Target, PqqD family protein from Bacteroidales: MKIADGFKLREICGEYVVVPEDARLVNFNKMLSLNGTAAFLWKSVCDKEFELDTLADLLVEEYEIDRKIALSDARALLDKWIEIGVIVD
Starting binder, a minibinder and the first incumbent: NNLPESTLSEKDAFYMVEMAEYFKVNVEKMIEEAKKKGKKTLSKLQQELVENQIEFSESIEKYQKGDRSPELIRKIKRLFRRILRLIAKIFHN

Every structure and binding effect described here was computed, not measured, so all of it should be read as prediction rather than experimental finding.

## Mutant 1: Asn26Tyr and Phe80Val

Two changes were made to the incumbent. On the first helix, the binder's Asn26 lay against the target's Asn27 and Phe28, and its side chain hydrogen-bonded to the backbone of Phe28. On the third helix, the binder's Phe80 covered the target's Ile12 and Glu15.

In silico, Asn26Tyr with Phe80Val should lower affinity for the target, so the incumbent stayed.

Tyr26 kept the hydrogen bond and reached the target's Val26, Phe28 and Met31, but Val80 held no lasting contact. The binder's Val27 and Leu49 also came away from Phe28. Valine is smaller than phenylalanine, so an unfilled space beside Ile12 may account for part of the predicted loss.

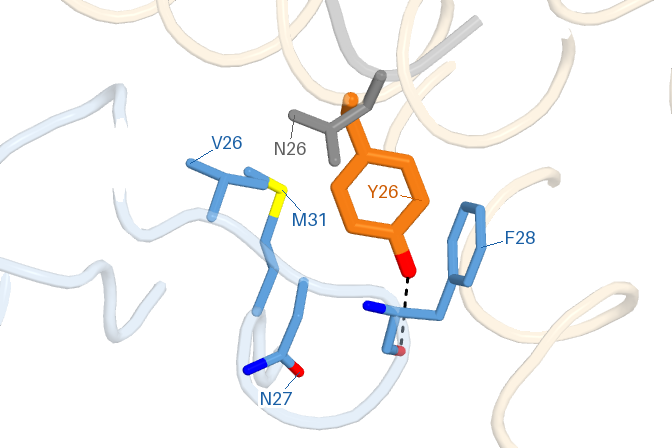
Close-up of Asn26Tyr, with the old side chain in gray, the new one in orange and the target's Val26, Asn27, Phe28 and Met31 in blue. Dashes in these pictures mark polar contacts in a single prediction; a bond that most other predictions lack is treated as absent in the text.

## Mutant 2: Arg81Tyr and Phe91Val

Both changes fell on the third helix. The binder's Arg81 formed a salt bridge with the target's Glu15, lay along it, and hydrogen-bonded to the backbone of Cys13. Phe91, near the helix end, rested on the target's Phe28.

After Arg81Tyr and Phe91Val, the binder is predicted to show a loss in affinity relative to the incumbent, which was retained.

Tyr81 kept the hydrogen bond and the contact with Glu15, but not the salt bridge. Val91 touched Phe28 and Asn29, while the neighboring His92 lost one of its hydrogen bonds. Tyrosine carries no positive charge to pair with Glu15, a likely contributor to the predicted loss.

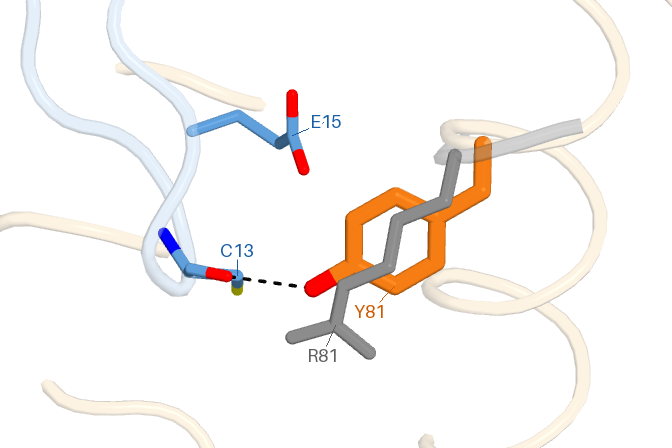
Close-up of Arg81Tyr beside the target's Cys13 and Glu15.

## Mutant 3: Leu84Ala and Phe91Met

The binder's Leu84, on the third helix, sat against the target's strand residues Glu15 and Val17. Phe91, farther along, again started from its contact with the target's Phe28.

Entry Leu84Ala with Phe91Met, predicted effect: strongly unfavorable for binding. The incumbent was unchanged.

Ala84 made only a faint contact with the target's Met31. Met91 still met Phe28 and added Asn29. Elsewhere, the binder's Asp12 lost its contact with Ile12 and its hydrogen bond at Cys13, and Arg81 lost its salt bridge. Alanine is probably too small to replace leucine's apolar cover, though the pair was never separated.

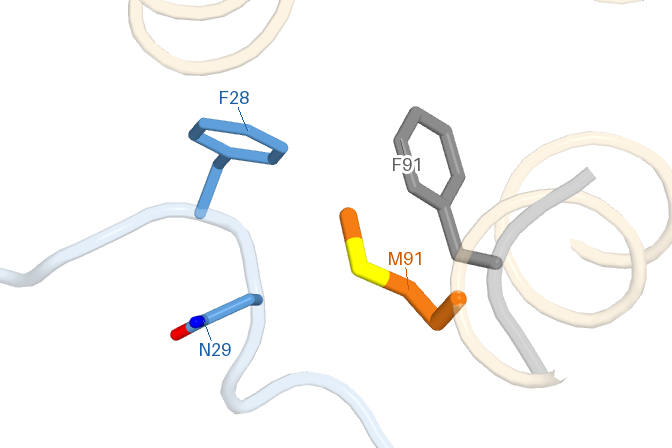
Close-up of Phe91Met beside the target's Phe28 and Asn29.

## Mutant 4: Tyr15Asn and Asn26Ile

Both changes were on the first helix. The binder's Tyr15 hydrogen-bonded to the target's Arg10 and lay over Arg10 and Ile12. Asn26 contacted Asn27 and Phe28, with its hydrogen bond to Phe28's backbone.

For the Tyr15Asn and Asn26Ile mutant, the interface with the target is predicted to bind about as well as before. Neither change was carried forward.

Asn15 kept a hydrogen bond to Arg10 and a contact with Ile12. Ile26 gave up the polar contact and moved onto the target's Met31. The binder's Lys11, Val27 and Leu49 each lost a contact. The retained polar link to Arg10 may have helped offset those losses.

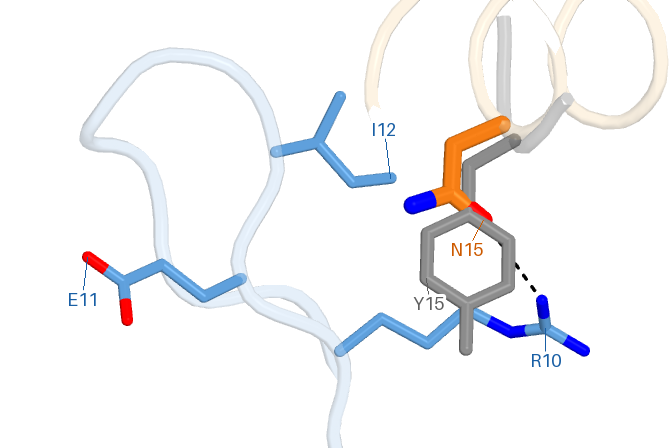
Close-up of Tyr15Asn beside the target's Arg10, Glu11 and Ile12.

## Mutant 5: Phe80Met and His92Ile

On the third helix, the binder's Phe80 covered the target's Ile12 and Glu15. At the far end, His92 hydrogen-bonded to the backbones of Phe28 and Met31 and rested on Asn29 and Ile84.

In silico, Phe80Met with His92Ile should lower affinity for the target; the incumbent held its place.

Met80 kept both of phenylalanine's contacts. Ile92 only grazed Phe28, Asn29 and Met31, and both hydrogen bonds disappeared. An isoleucine side chain cannot hydrogen-bond, which probably matters here, although losses at the binder's Asp12, Asn26 and Leu84 blur the picture.

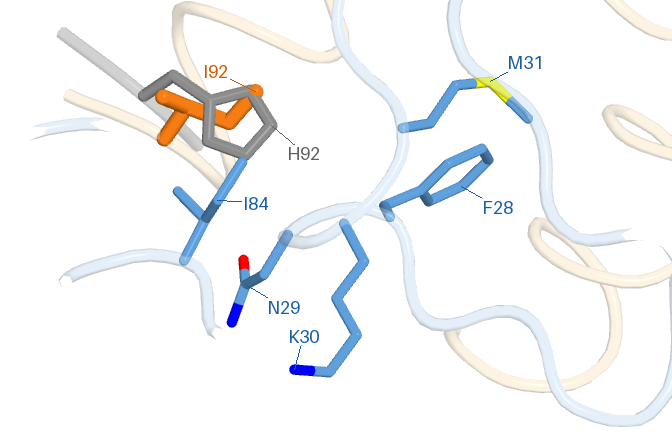
Close-up of His92Ile beside the target's Phe28, Asn29, Lys30, Met31 and Ile84.

## Mutant 6: Met16Phe and Leu84Ala

The binder's Met16, on the first helix, filled space beside the target's Ile12 and Cys13. Leu84 sat across from it on the third helix, against Glu15 and Val17.

After Met16Phe and Leu84Ala, the binder is predicted to show a large loss in affinity relative to the incumbent, which was kept.

The model did not settle on a reliable placement, so the new contacts cannot be read. The loss of apolar bulk at position 84 is a plausible factor, but the effect of Phe16 remains unresolved.

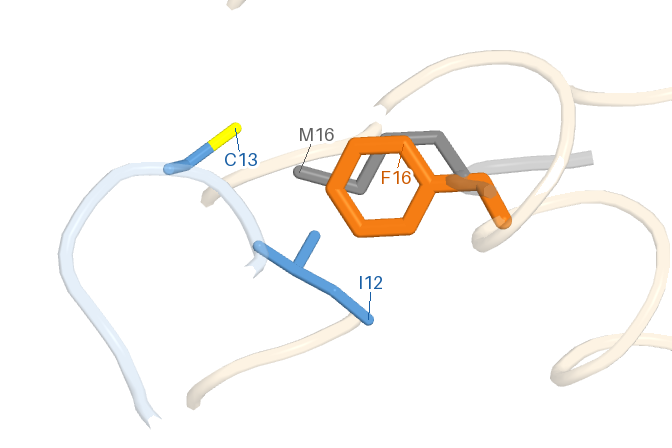
Close-up of Met16Phe beside the target's Ile12 and Cys13.

## Mutant 7: Tyr22Lys and Leu84Arg

On the first helix, the binder's Tyr22 lay against the target's loop residues Val26 and Met31. Leu84, on the third, covered Glu15 and Val17.

Entry Tyr22Lys with Leu84Arg, predicted effect: strongly unfavorable for binding. The incumbent remained in place.

Again the modelled placement was too uncertain to interpret contact by contact. Both changes put a positive charge where an uncharged side chain had met apolar target residues, a poor match that may explain the result.

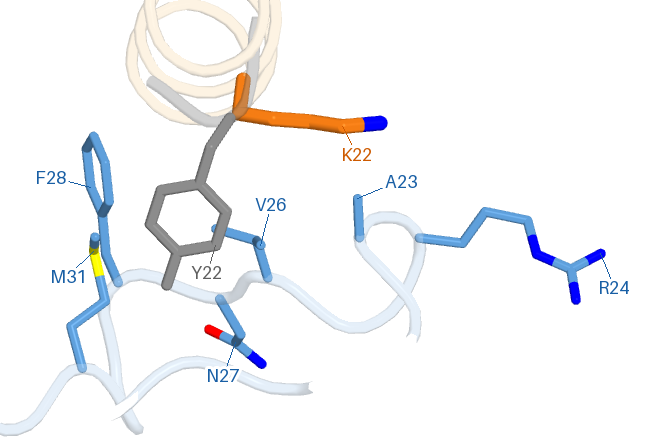
Close-up of Tyr22Lys beside the target's Ala23, Arg24, Val26, Asn27, Phe28 and Met31.

## Mutant 8: Phe80Gly and Arg85Val

Both changes lay on the third helix. The binder's Phe80 covered the target's Ile12 and Glu15, and Arg85 formed a salt bridge with the same Glu15.

For the Phe80Gly and Arg85Val mutant, the interface with the target is predicted to bind far worse. The incumbent was not replaced.

No dependable arrangement emerged, so the individual contacts cannot be compared. Glycine has no side chain to cover Ile12, and valine has no charge to offer Glu15. Either deficit could contribute to the predicted loss.

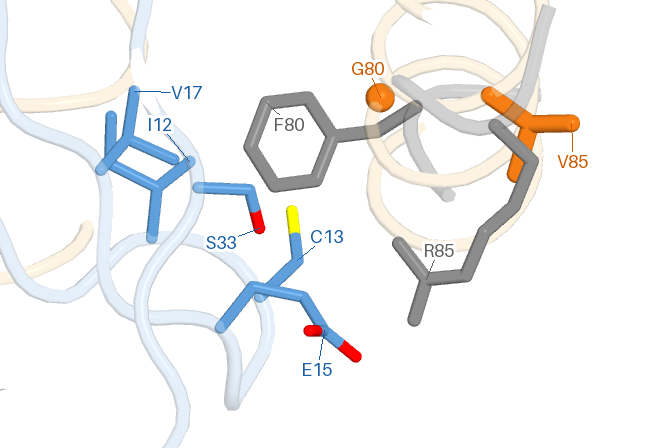
Close-up of Phe80Gly and Arg85Val beside the target's Ile12, Cys13, Glu15, Val17 and Ser33.

## Mutant 9: Tyr15Ile and Arg85Glu

On the first helix, the binder's Tyr15 touched the target's Arg10 and Ile12 and hydrogen-bonded to Arg10. On the third, Arg85 held its salt bridge with Glu15.

In silico, Tyr15Ile with Arg85Glu should lower affinity for the target, and the incumbent stood.

Ile15 still touched Arg10 and Ile12, but without the hydrogen bond. Glu85 held no stable contact. The binder's Lys11 also lost its hydrogen bond to the backbone of Glu11. Placing a negative charge near the target's Glu15 would be expected to repel rather than attract.

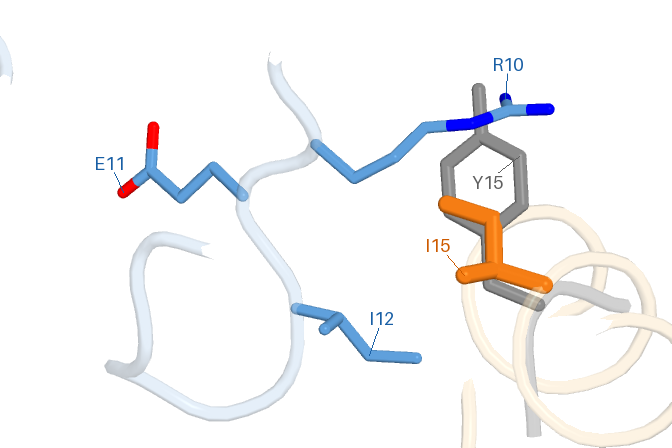
Close-up of Tyr15Ile beside the target's Arg10, Glu11 and Ile12.

## Mutant 10: Arg85Pro and Phe91Ile

The two changes were again on the third helix: the binder's Arg85, salt-bridged to the target's Glu15, and Phe91, set against Phe28.

After Arg85Pro and Phe91Ile, the binder is predicted to show a loss in affinity relative to the incumbent, so neither change was adopted.

Pro85 made no steady contact. Ile91 met both Phe28 and Asn29, yet His92 lost its hydrogen bond to Phe28's backbone, and Asp12 lost its contact with Ile12 and its hydrogen bond at Cys13. Proline cannot supply the charge that arginine offered Glu15, one likely part of the predicted loss.

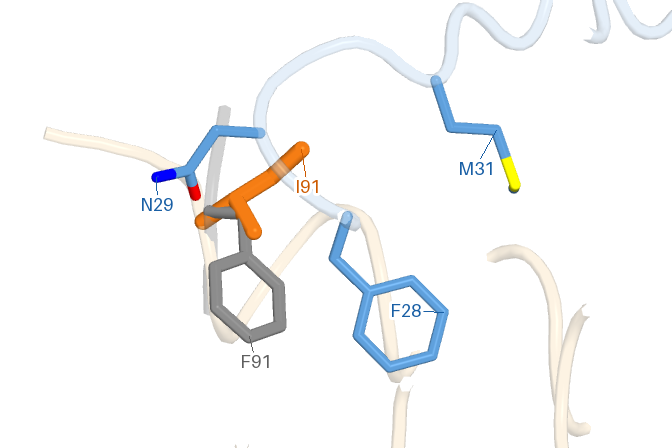
Close-up of Phe91Ile beside the target's Phe28, Asn29 and Met31.

## Mutant 11: Val27Phe and Phe80Leu

The binder's Val27, late in the first helix, touched the target's Phe28. Phe80, on the third, covered Ile12 and Glu15.

Entry Val27Phe with Phe80Leu, predicted effect: unfavorable for binding. The incumbent was left as it was.

Leu80 kept both contacts, but Phe27 scarcely reached Phe28, and Arg81 lost its hydrogen bond to Cys13's backbone. The larger Phe27 may fit poorly in the space valine had occupied. The data do not show how much each change contributed.

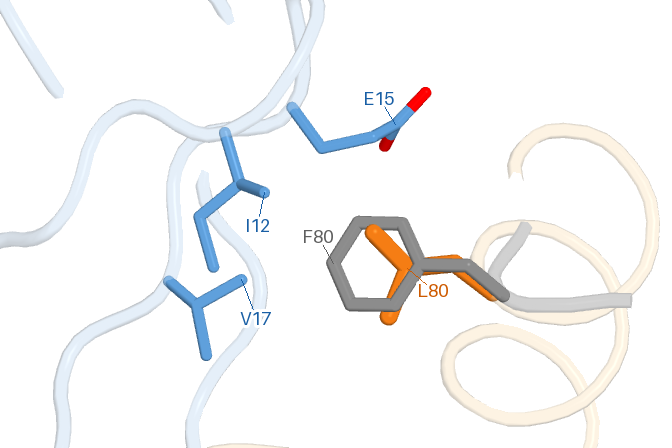
Close-up of Phe80Leu beside the target's Ile12, Glu15 and Val17.

## Mutant 12: Lys77Arg and Ile87Val

On the third helix, the binder's Lys77 rested on the target's Cys13, while Ile87 lay against Phe28.

For the Lys77Arg and Ile87Val mutant, the interface with the target is predicted to bind about equally well. The incumbent was kept without either change.

Arg77 held the contact with Cys13, and Val87 touched both Phe28 and Met31. The binder's Phe23 gained Phe28, while Arg81 lost its hydrogen bond at Cys13. Both changes preserved the character of the side chain, positive at 77 and apolar at 87, which fits the small net effect.

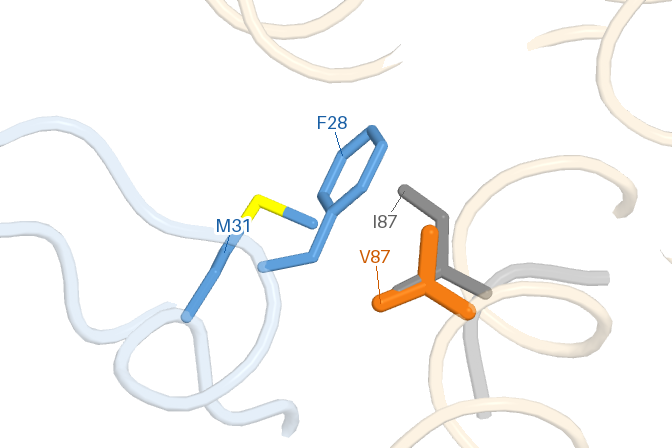
Close-up of Ile87Val beside the target's Phe28 and Met31.

## Mutant 13: Asp12Phe and Leu49Tyr

Early in the first helix, the binder's Asp12 touched the target's Ile12 and Cys13 and hydrogen-bonded to Cys13's backbone. Leu49, on the second helix, rested on Phe28.

In silico, Asp12Phe with Leu49Tyr should lower affinity for the target by a large margin. The incumbent continued.

Phe12 only brushed Cys13, and Tyr49 found no stable partner. Nearby, Lys11 lost its hydrogen bond and Met16 its contact with Cys13. Phenylalanine cannot replace aspartate's hydrogen bond, a probable contributor, but the loss at position 49 came with it.

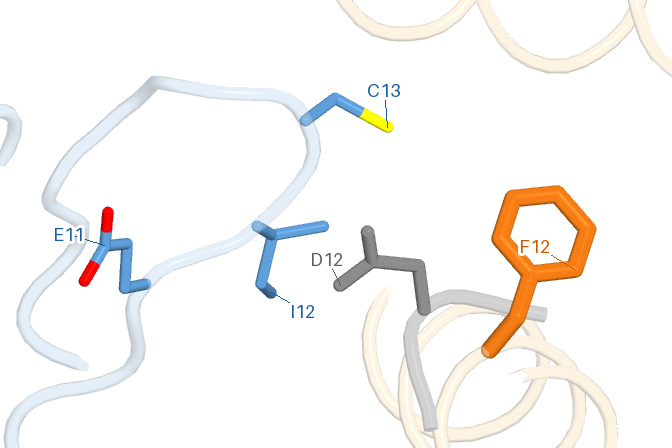
Close-up of Asp12Phe beside the target's Glu11, Ile12 and Cys13.

## Mutant 14: Tyr22Lys and Phe80Ile

The binder's Tyr22, on the first helix, lay against the target's Val26 and Met31. Phe80, on the third, covered Ile12 and Glu15.

After Tyr22Lys and Phe80Ile, the binder is predicted to show a large loss in affinity relative to the incumbent, which was retained.

Lys22 hydrogen-bonded to the backbone of the target's Ala23 and touched Ala23 and Val26, but Met31 was lost. Ile80 shifted to Cys13, leaving Ile12 and Glu15. The new hydrogen bond evidently did not compensate in the model, perhaps because a charged lysine suits this apolar patch poorly.

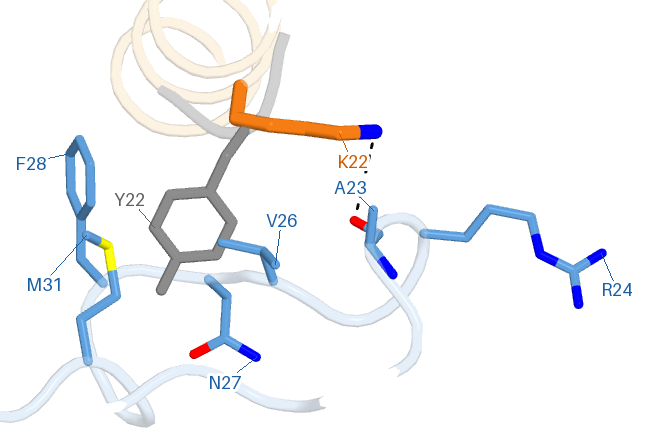
Close-up of Tyr22Lys beside the target's Ala23, Arg24, Val26, Asn27, Phe28 and Met31.

## Mutant 15: Leu84Asn and Ile87Met

Both changes were on the third helix, where the binder's Leu84 covered the target's Glu15 and Val17 and Ile87 lay against Phe28.

Entry Leu84Asn with Ile87Met, predicted effect: unfavorable for binding. The incumbent survived unchanged.

Asn84 touched Glu15, Val17, Met31 and Ser33 only lightly. Met87 left Phe28 for Met31, and the binder's Asn26 and Val27 also lost their contacts with Phe28. Polar asparagine is probably a weaker match than leucine for Val17, though Met87 may share the blame.

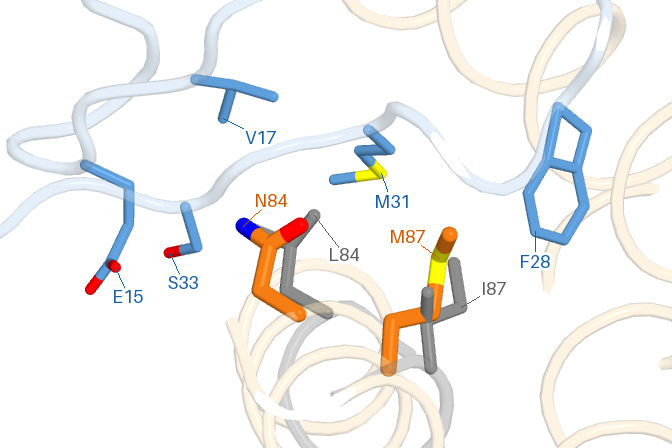
Close-up of Leu84Asn and Ile87Met beside the target's Glu15, Val17, Phe28, Met31 and Ser33.

## Mutant 16: Tyr15Asp and Tyr22Ile

Two tyrosines on the first helix were changed. The binder's Tyr15 hydrogen-bonded to the target's Arg10 and lay over Arg10 and Ile12; Tyr22 rested on Val26 and Met31.

For the Tyr15Asp and Tyr22Ile mutant, the interface with the target is predicted to bind better. It became the incumbent, and both changes were carried forward.

Asp15 formed a salt bridge with Arg10 and still touched Ile12. Ile22 kept Val26 but lost Met31. Hydrogen bonds from Lys29 and Arg81 also disappeared. The opposite charges at Asp15 and Arg10 offer a plausible reason for the predicted gain, but Ile22 was not tested alone.

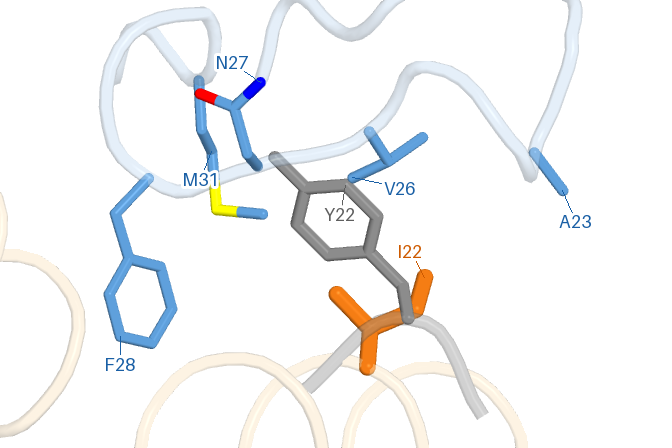
Close-up of Tyr22Ile beside the target's Ala23, Val26, Asn27, Phe28 and Met31.

## Mutant 17: Lys77Phe and Leu84Ile

On the third helix of the new incumbent, the binder's Lys77 touched the target's Cys13, and Leu84 covered Glu15 and Val17.

In silico, Lys77Phe with Leu84Ile should lower affinity for the target substantially. The incumbent from the previous round stayed.

Phe77 still met Cys13. Ile84 made only light contact with Val17, Met31 and Ser33. Arg81 regained its hydrogen bond and salt bridge, so the contacts do not fully explain so large a predicted loss. Isoleucine is as apolar as leucine but differently shaped, and may fit less well here.

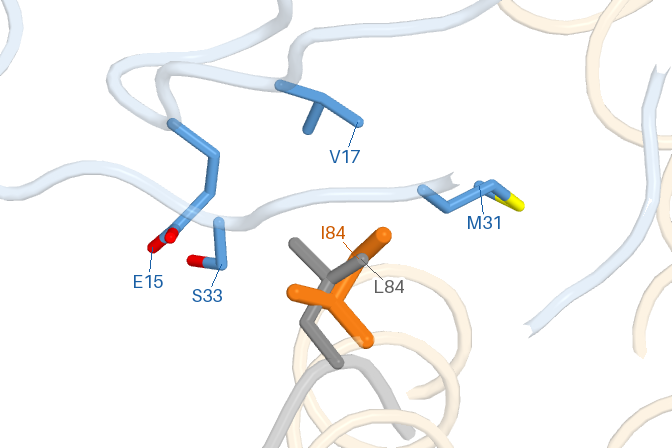
Close-up of Leu84Ile beside the target's Glu15, Val17, Met31 and Ser33.

## Mutant 18: Asn26Gly and Arg82Glu

The binder's Asn26, on the first helix, touched the target's Asn27 and Phe28 and hydrogen-bonded to Phe28's backbone. Arg82, on the third, had no steady contact with the target.

After Asn26Gly and Arg82Glu, the binder is predicted to show a gain in affinity over the incumbent. Both changes were kept in a new incumbent.

Gly26 made only slight contact with Val26 and Phe28, and Glu82 made no steady one. Lys29 regained its hydrogen bond to Val26's backbone, and Arg81 regained its hydrogen bond at Cys13 and salt bridge with Glu15. Met19 and Phe23 lost Met31. Glycine's small size may have let neighboring residues settle better, but that is tentative.

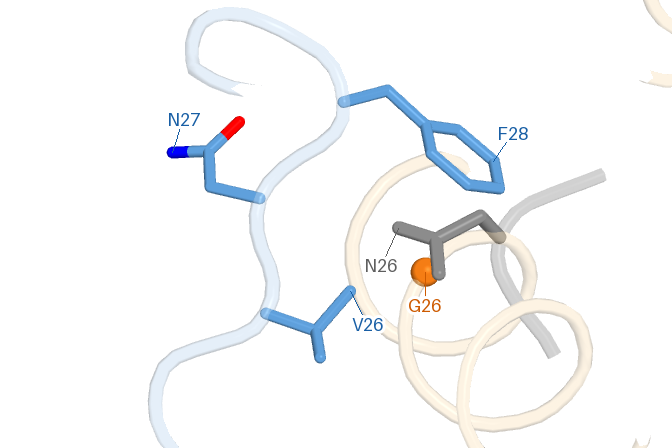
Close-up of Asn26Gly beside the target's Val26, Asn27 and Phe28.

## Mutant 19: Glu21Lys and Val25Leu

Both changes were on the first helix. The binder's Glu21 had no steady contact with the target, while Val25 touched the target's Val26.

Entry Glu21Lys with Val25Leu, predicted effect: favorable for binding. This mutant replaced the incumbent, with both changes retained.

Lys21 still made no steady contact. Leu25 moved from Val26 to the target's Ala23 and Arg24, while the binder's Glu18 lost its salt bridge with Arg10. Leucine's larger apolar side chain may have improved the fit at the loop, but the role of Lys21 cannot be separated.

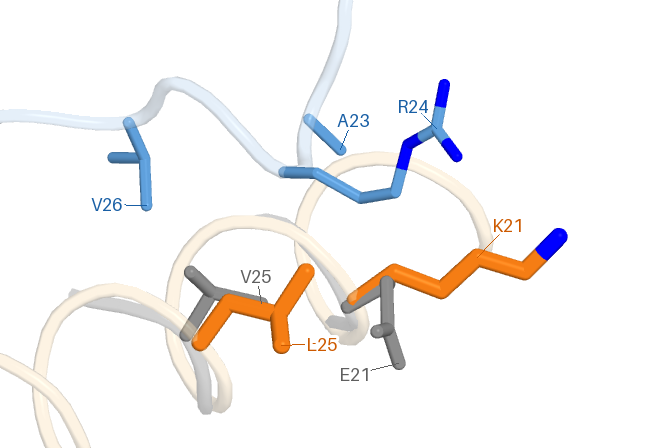
Close-up of Val25Leu and Glu21Lys beside the target's Ala23, Arg24 and Val26.

## The final design

The last mutant was the overall best, predicted to bind far better than the starting design. It carries Tyr15Asp, Glu21Lys, Tyr22Ile, Val25Leu, Asn26Gly and Arg82Glu.

Final binder: NNLPESTLSEKDAFDMVEMAKIFKLGVEKMIEEAKKKGKKTLSKLQQELVENQIEFSESIEKYQKGDRSPELIRKIKRLFREILRLIAKIFHN

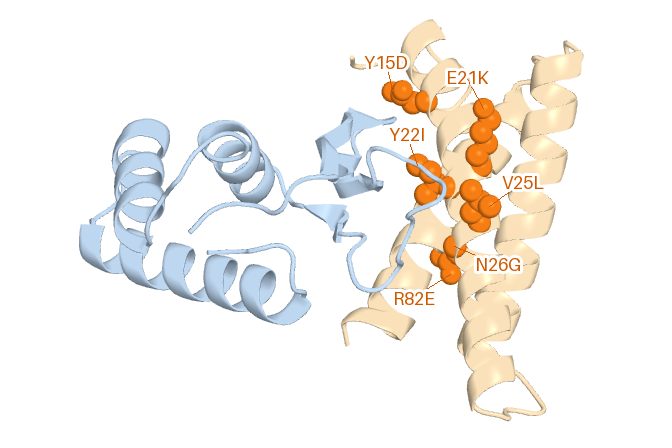
The whole final complex, with the target in pale blue, the binder in pale orange and the side chains that differ from the start as orange spheres.

## What this target wants from a binder

The predictions favor a binder whose first and third helices share the work. At the target's Ile12, Cys13, Glu15 and Val17, they favor keeping Leu84 and Phe80. Every replacement tried at either position came with a predicted loss, even apolar ones, though always alongside another change. Met16 belongs to the same apolar surface, and its one replacement, by phenylalanine, gives no reason to alter it.

Charge should be matched around this patch. Asp15 suits the target's Arg10, and Arg81 suits Glu15. Arg85 is less certain: all its replacements accompanied predicted losses, yet it has no steady contact in the final model. Asp12 is worth keeping for its hydrogen bond to Cys13's backbone. Position 77 seems to accept lysine or arginine, while phenylalanine there came with a large predicted loss.

Around the target's loop from Ala23 to Met31, the predictions favor isoleucine at 22 and leucine at 25, and disfavor lysine at 22. Phe28 is best met by Val27, Leu49, Phe91 and an apolar residue at 87, where valine looked tolerable and methionine less so. His92 adds hydrogen bonds that isoleucine cannot supply. Position 26 is more permissive: glycine accompanied a predicted gain, isoleucine little change and tyrosine a loss.

The main things to avoid are shrinking or charging position 84, trimming Phe80, and giving up the polar partners of Arg10, Glu15 and the Cys13 backbone. Because changes were made in pairs, each of these preferences would be firmer after single-change tests.